# Designing a nanobody against a Pseudonocardia DUF6924 protein

The target, a DUF6924 domain-containing protein from Pseudonocardia, possibly a single domain of it: MEFPATRRCPLVRTASDTGEGPWNELLGIITPAVFDVVTEDLFGDWPVDRVVAFALEDGVAERHPLLFVVDERTLTDHGFPVVAADLRDEPGRTLRIAAIQLWSVGTDVPHGAVEFAAYADQAQLQPDRVFRGFG

The starting nanobody: DVQLVESGGGLVQAGGSLGLSCAASGTDINKFRVGWYRQAPGKQREMVATSFSNGLIDYADSAKGRFTISRDNAKNTVYLQMNSLKPEDTAVYYCNYYDFDDDGDIDAYWGQGTQVTVSS

Predicted starting complex, target first:
């Protein structure tokens, strides 16, 4: 199995037990997307760490600085906290981002405007460790 | 040809106020996203304020409550009003504009920057 090729940073779904309703609601929040949604159901029930490790092993970092993962917590928790994984600066480092903020990370990090670490450090300061904005 | 020109920078005493503007030409500022960033000597560039076409506005924690991003679509200009300035706000301030290209990729445009110096 190879990690799917995408033109922009990939977003993959691992959540297999959640219905399509929450998934479609998330897609509405993040549209127009600044990343590519992988439609193939290849990573069902994979832990986030396994998906990130596979992406790094399969060379996704050669094309993309970020990987996004939608897991069960994303689709069940308030604010749809999406996982973002750094593939470039600190490979394998992850953070949770509220879906409404995905445009910020998805534009600033690939364009070098703000480092992934700035987002991840801000998320660590929050009680639930989810990034919701710098202020 | 897209051009972004910042103005309004200068020297100001701590506690003072300064209004920055960024005039855009060759594009409409309403297409996707405009923002203000700054870079102080020896530091990495940081976001100050962003405004997306969907109405989302985000401020850096250091700017929240003191700075306000706004735009005037008739003048194709974005503003940053900075109040209660501190010496830590000393930096070159850049405006930035993101838009979708014909292929659906994001293109980034940057101004040349305007210096803000806050004396104690």

The site centres on a helical stretch of the target bearing W103, S104, T107, D108 and H111, with loops around it that supply R7, R8, V34, A113 and F134. The nanobody meets it with all three CDR loops and part of its framework.

Every structure and binding outcome here is a computational estimate, and none has been measured. Numbering is sequential along each chain, with no antibody scheme. Target residues are always identified as such; all others belong to the nanobody. Each design is made from and compared with the working design, the best so far, initially the starting nanobody.

## Design 1

Problem: F52 rests on target W103 and S104, Y98 hydrogen-bonds to target D108, G104's backbone bonds to target R8, and I106 packs against target V34 and H111. What do F52H, Y98D, G104P and I106T do together?

Solution: The design badly underperforms in silico, with no reliable pose. Lost hydrophobic surface, a stiffened loop or a negative charge near target D108 could each contribute.

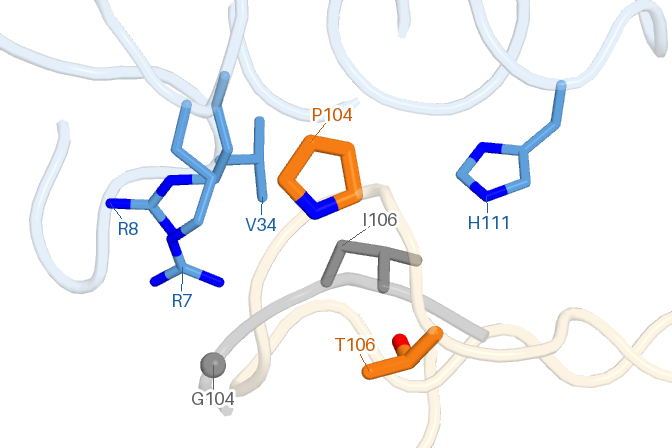
G104P and I106T, overlaid on the earlier pose near target R7, R8, V34 and H111, with old side chains gray, new ones orange and target residues blue. Each close-up shows one of several predicted models, with close polar atoms joined by dashes; the text follows the consensus of the predictions, so the two can differ.

## Design 2

Problem: Besides packing on target V34 and H111, I106 makes a backbone hydrogen bond to that histidine. How does I106V fare?

Solution: It is predicted to bind worse, and its placement becomes uncertain. Valine is one carbon shorter, so isoleucine's reach may matter.

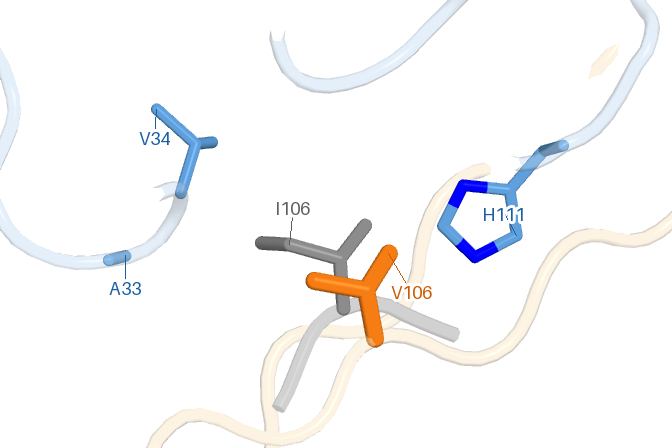
I106V beside target A33, V34 and H111.

## Design 3

Problem: D28 has no lasting target contact, while I106 lies against target V34 and H111. What follows from D28I with I106E?

Solution: A large predicted loss follows, and no dependable pose emerges. Putting a charge into a hydrophobic contact is the likelier cause, though D28I is not tested separately.

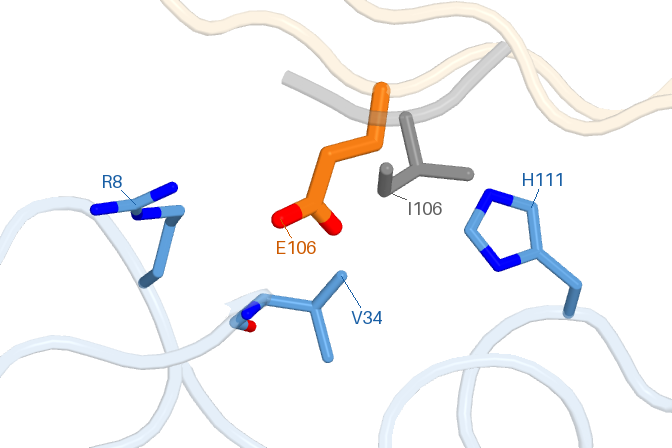
I106E near target R8, V34 and H111.

## Design 4

Problem: R33 and Y98 both engage target T107 and D108, D58 bonds to the backbone of target F134, and D102 has no steady partner. What is the effect of R33K, D58N, Y98F and D102E?

Solution: The modelled interface improves, and this becomes the working design. K33 keeps the hydrogen bond to target T107 and the salt bridge to target D108. F98 gives up its bond to target D108 but still packs on target T107 and H111. N58 now hydrogen-bonds to target Q101 and S104, and E102 stays free. The new bonds to the helix may help, but no single mutation can be credited.

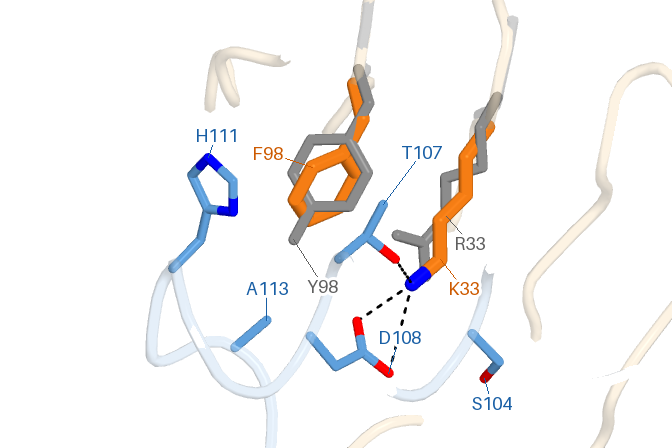
Y98F and R33K near target T107, D108 and H111.

## Design 5

Problem: In the new working design, I106 only grazes target V34 and H111. How does I106E do alone?

Solution: It comes out behind in the prediction. E106 brushes target P110 and H111 without forming a salt bridge, which suggests that nothing there compensates for its charge.

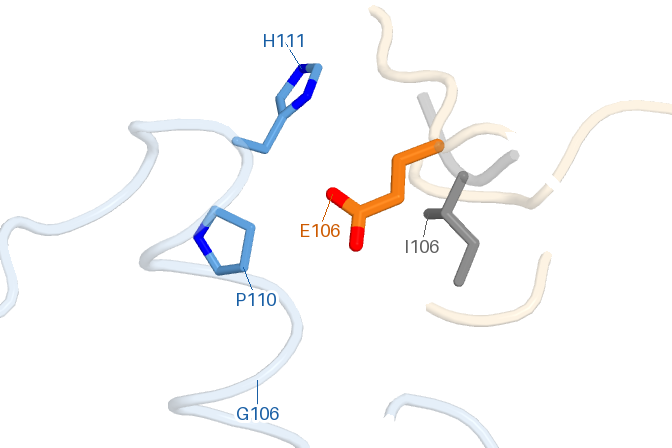
I106E near target P110 and H111, with the old binder overlaid on the new pose.

## Design 6

Problem: K33 pairs with target D108, Y59 skims target F134, and D103 and D105 hold target R7. What happens with K33D, Y59W, D103Y and D105I?

Solution: The modelled interface deteriorates sharply, and the nanobody adopts another pose. D33 pairs with target R8, W59 loses contact, Y103 lightly meets target A5, T6, R63 and H64, and I105 engages target R63 and P65. Removing both original salt bridges plausibly unseats the binder.

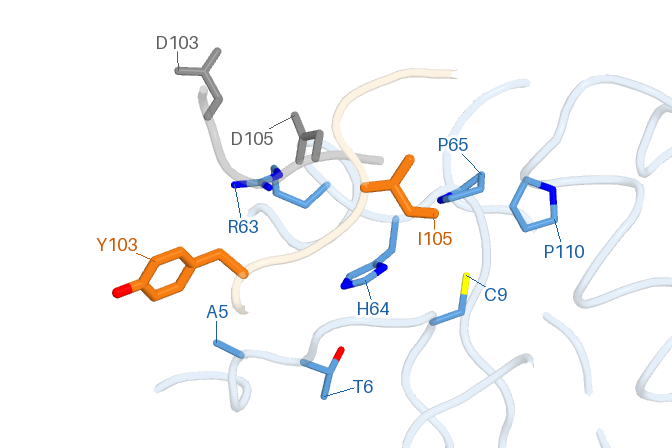
D105I and D103Y near target T6, R63, H64 and P65, with the old binder overlaid on the new pose.

## Design 7

Problem: L56 leans on target Q101, and N58 hydrogen-bonds to target Q101 and S104. Where do L56V and N58Q leave the design?

Solution: It underperforms in silico. V56 no longer holds a contact, and Q58 bonds to the backbone of target I100 instead. One side chain may be too short and the other too long.

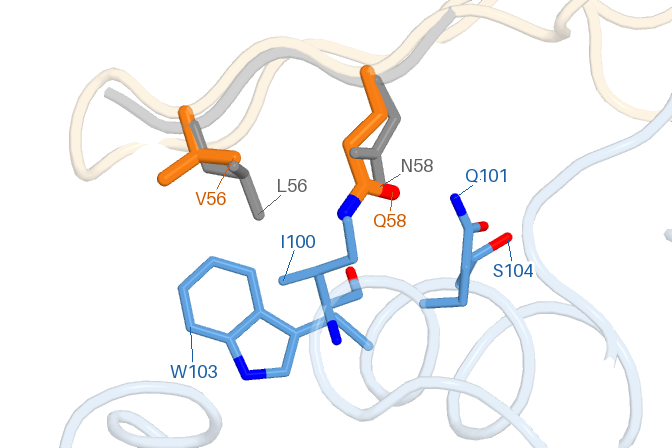
N58Q and L56V near target I100, Q101 and S104, with the old binder overlaid on the new pose.

## Design 8

Problem: F100 packs against target A33, and D105 forms a salt bridge with target R7. What comes of F100L with D105Q?

Solution: The pair brings a predicted loss. L100 only grazes target P32, Q105 hardly reaches target R7, and N58 loses its bond to target S104. Weaker packing and the missing charge are both plausible causes.

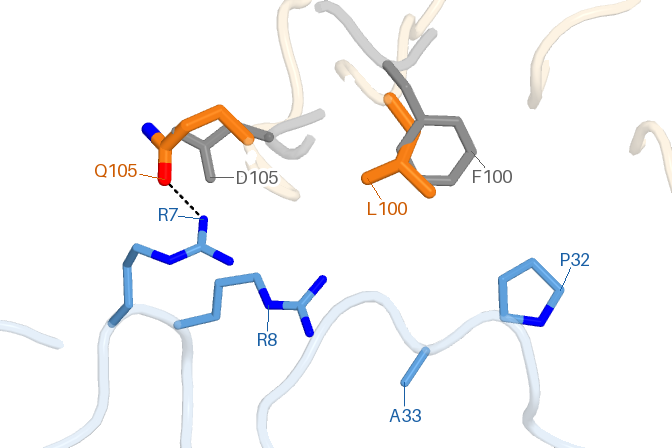
F100L and D105Q near target R7, R8, P32 and A33.

## Design 9

Problem: K31 makes no steady contact, and L56 rests on target Q101. How do K31V and L56F perform?

Solution: They come out far ahead in the prediction and are carried forward. F56 packs on target I100, V31 remains out of contact, and N96 gains a hydrogen bond to target H111. An aromatic ring against a hydrophobic side chain is an appealing explanation, but K31V may share the credit.

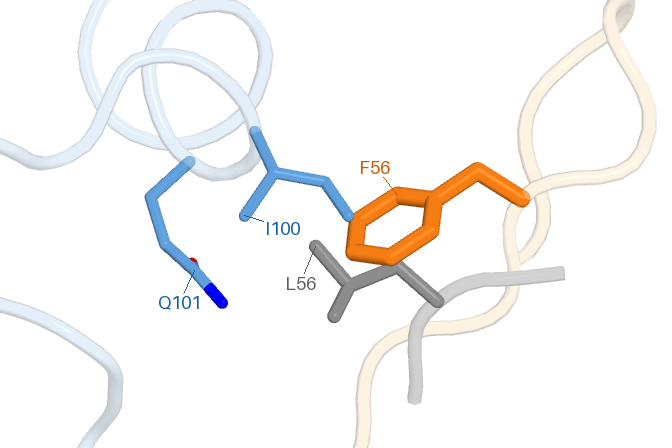
L56F beside target I100 and Q101.

## Design 10

Problem: K33 engages target T107 and D108, F52 lies on target W103, D103's backbone bonds to target R7, and I106 now packs on target P110. What do K33N, F52E, D103W and I106E yield?

Solution: The design is predicted to bind much worse and finds no convincing pose. It removes a salt bridge and puts charges at two hydrophobic contacts, any of which could be responsible.

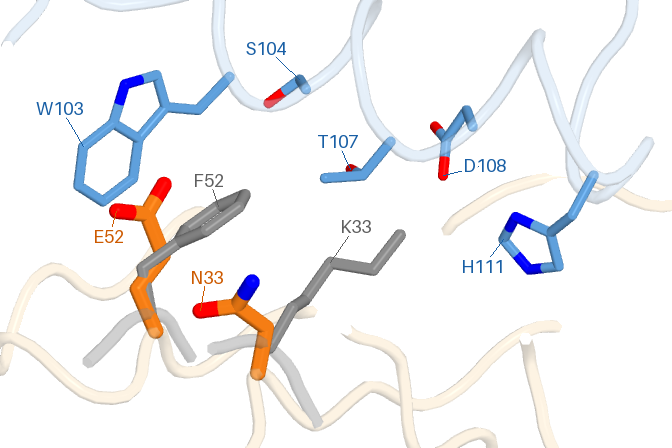
F52E and K33N, overlaid on the earlier pose near target W103, T107 and D108.

## Design 11

Problem: D99, in CDR3, has no stable contact with the target. What does D99L do?

Solution: It outperforms the working design in silico and replaces it. L99 makes no steady contact either. Elsewhere, F52 regains target S104, G104 bonds to target R8 and D105 pairs with target R7. Meanwhile, K33 stops packing on target T107, F100 leaves target V34 and N96 loses its bond to target H111. The effect seems indirect, perhaps through the shape of the loop.

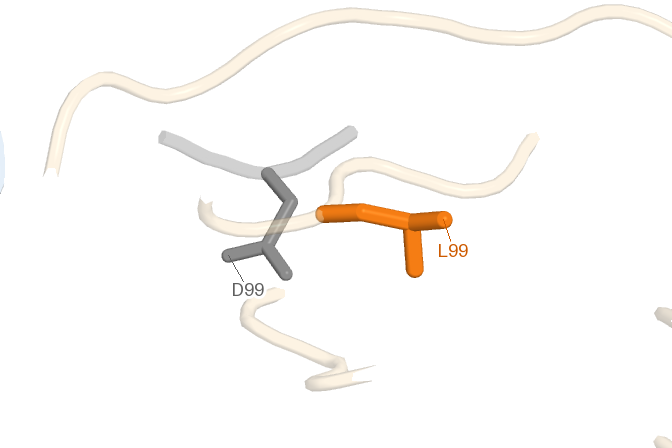
D99L, with no target residue near enough to draw.

## Design 12

Problem: D107 makes only glancing contact with target H111. What is the result of D107G?

Solution: The prediction is essentially unchanged, and the working design stays. G107 also just brushes target H111, so the aspartate apparently adds little.

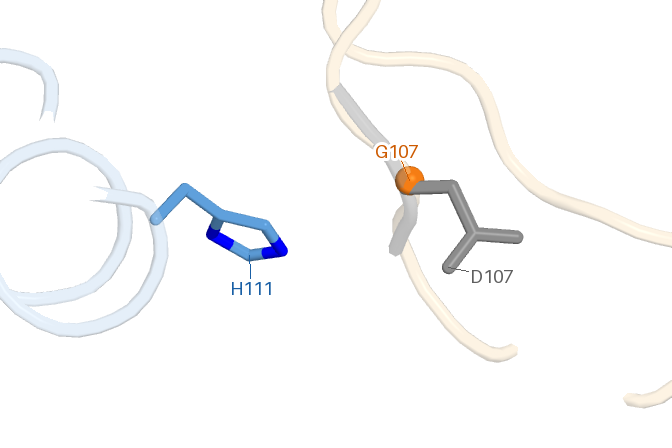
D107G beside target H111.

## Design 13

Problem: F52 covers target W103 and S104. How does the nanobody respond to F52S?

Solution: It falls far behind in the prediction, without a trustworthy pose. Serine is probably too small and polar to replace a ring against tryptophan.

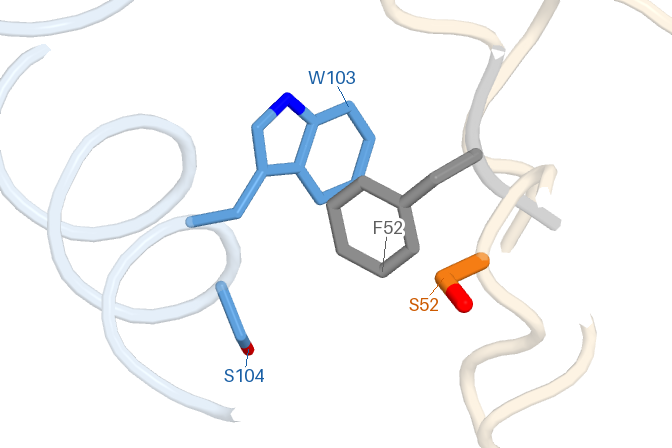
F52S beside target W103 and S104.

## Design 14

Problem: N54 touches target W103, N58 bonds to target Q101 and S104, F98 packs on target T107 and H111, and G104 bonds to target R8. What about N54S, N58M, F98R and G104P?

Solution: The predicted loss is severe, and the binder cannot be placed reliably. Methionine lacks asparagine's hydrogen-bonding amide and proline lacks a backbone NH, but the separate effects of these mutations are unknown.

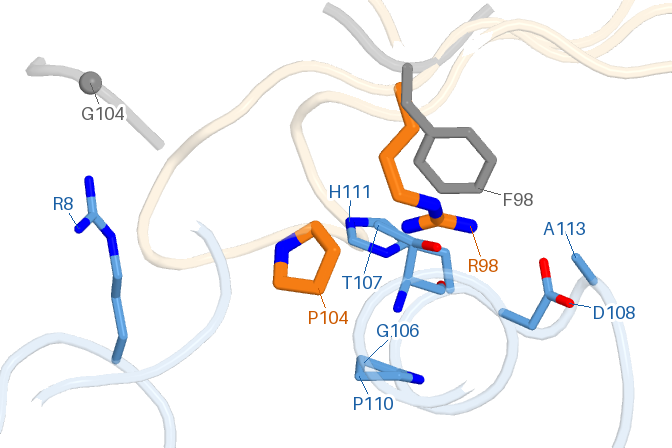
F98R and G104P, overlaid on the earlier pose near target R8, T107, D108 and H111.

## Design 15

Problem: D103 hydrogen-bonds to target R7 through its backbone. What does D103P change?

Solution: The design comes out about level in silico and is not kept. P103 only skims target R7, so this bond appears dispensable.

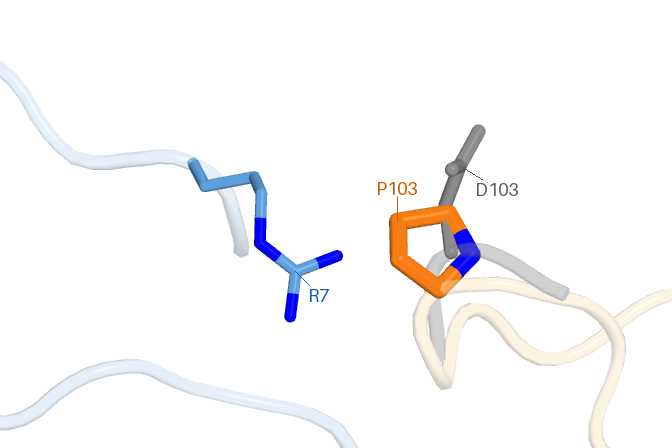
D103P beside target R7.

## Design 16

Problem: D103 bonds to target R7, and A108 sits against target H111. How do D103R and A108H fare?

Solution: The modelled interface deteriorates markedly. R103 scarcely touches target R7, and H108 still packs on target H111, but I106 loses its backbone bond to that residue. Since D103P is tolerated, charge repulsion from R103 or crowding by H108 is a likelier cause than the lost bond to target R7.

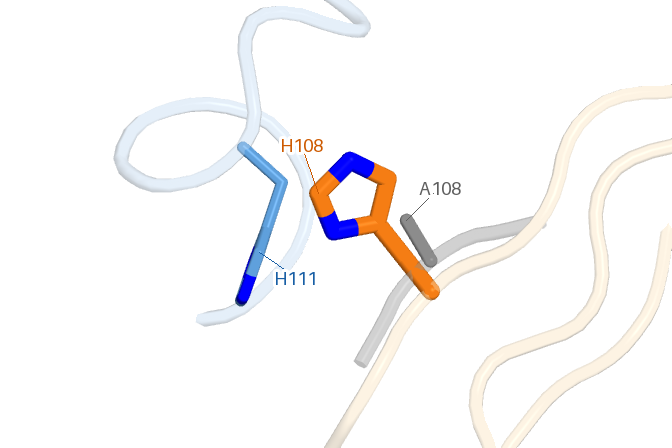
A108H beside target H111.

## Design 17

Problem: N54 packs on target W103, and D107 grazes target H111. What results from N54G with D107G?

Solution: The pair is predicted to bind far worse. G54 loses contact and G107 still grazes target H111, while I106 picks up target T107. D107G alone is neutral, which points to N54G, through lost packing or a looser CDR2.

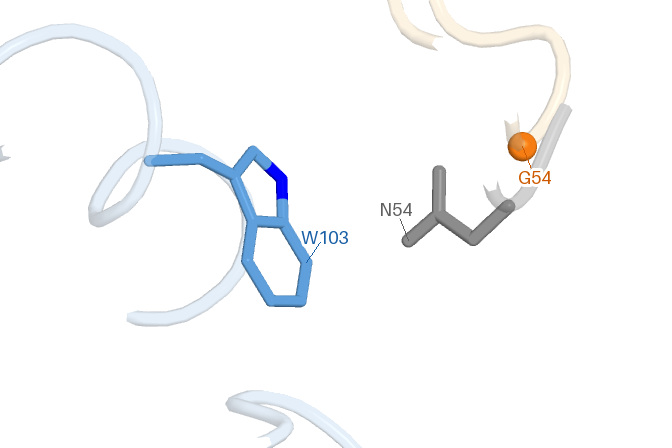
N54G beside target W103.

## Design 18

Problem: F52 lies across target W103 and S104. What does F52L do?

Solution: It underperforms by a wide margin in silico. L52 keeps target W103 but not S104. K33 and F56 now touch target W103 and F32 meets target T31, while N54 leaves target W103 and N58 loses its bond to target S104. Together with F52S, this suggests that the ring's size and shape matter beyond hydrophobicity.

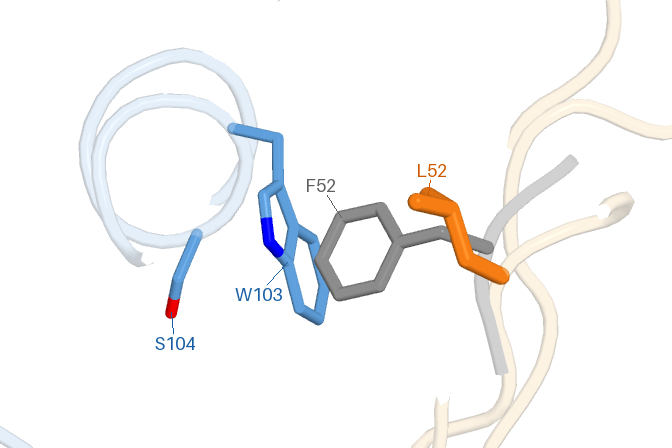
F52L beside target W103 and S104.

## The final design

Design 11 is the best overall, with a confidently modelled interface and far better predicted binding than the start. It carries K31V, R33K, L56F, D58N, Y98F, D99L and D102E.

Its sequence: DVQLVESGGGLVQAGGSLGLSCAASGTDINVFKVGWYRQAPGKQREMVATSFSNGFINYADSAKGRFTISRDNAKNTVYLQMNSLKPEDTAVYYCNYFLFDEDGDIDAYWGQGTQVTVSS

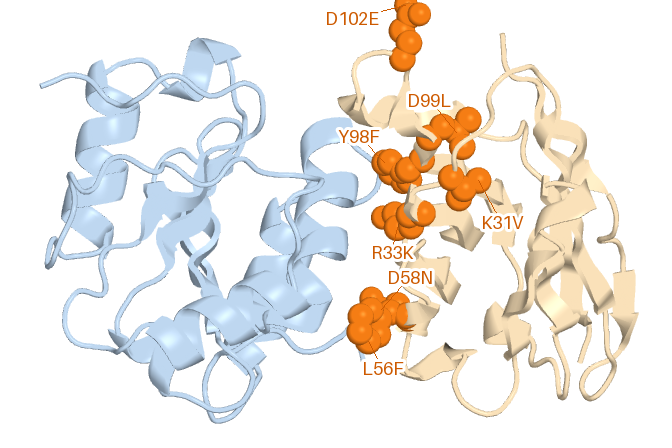
The final complex, with the target pale blue, the nanobody pale orange and side chains that differ from the start as orange spheres.

## What this target wants

The predictions favor close packing along the target's helix. The clearest case is phenylalanine at 52, against target W103 and S104, with N54 alongside. The best design also sets F56 on target I100 and F98 on target T107 and H111, and N58 bonds to target Q101 and S104, although these mutations are only tested in combination. Isoleucine is preferred at 106, where its backbone bonds to target H111.

Favored designs also match charges, with lysine or arginine at 33 facing target D108 and aspartate at 105 facing target R7. They retain G104 by target R8, a small A108 by target H111, and framework contacts such as Y37 with target D108. Leucine beats aspartate at 99 in the prediction despite making no steady contact, while 103 tolerates proline and 107 glycine.

The predictions argue against smaller side chains at 52, valine or glutamate at 106, and probably glycine at 54. Combinations that remove the salt bridges or put proline at 104 are also best avoided.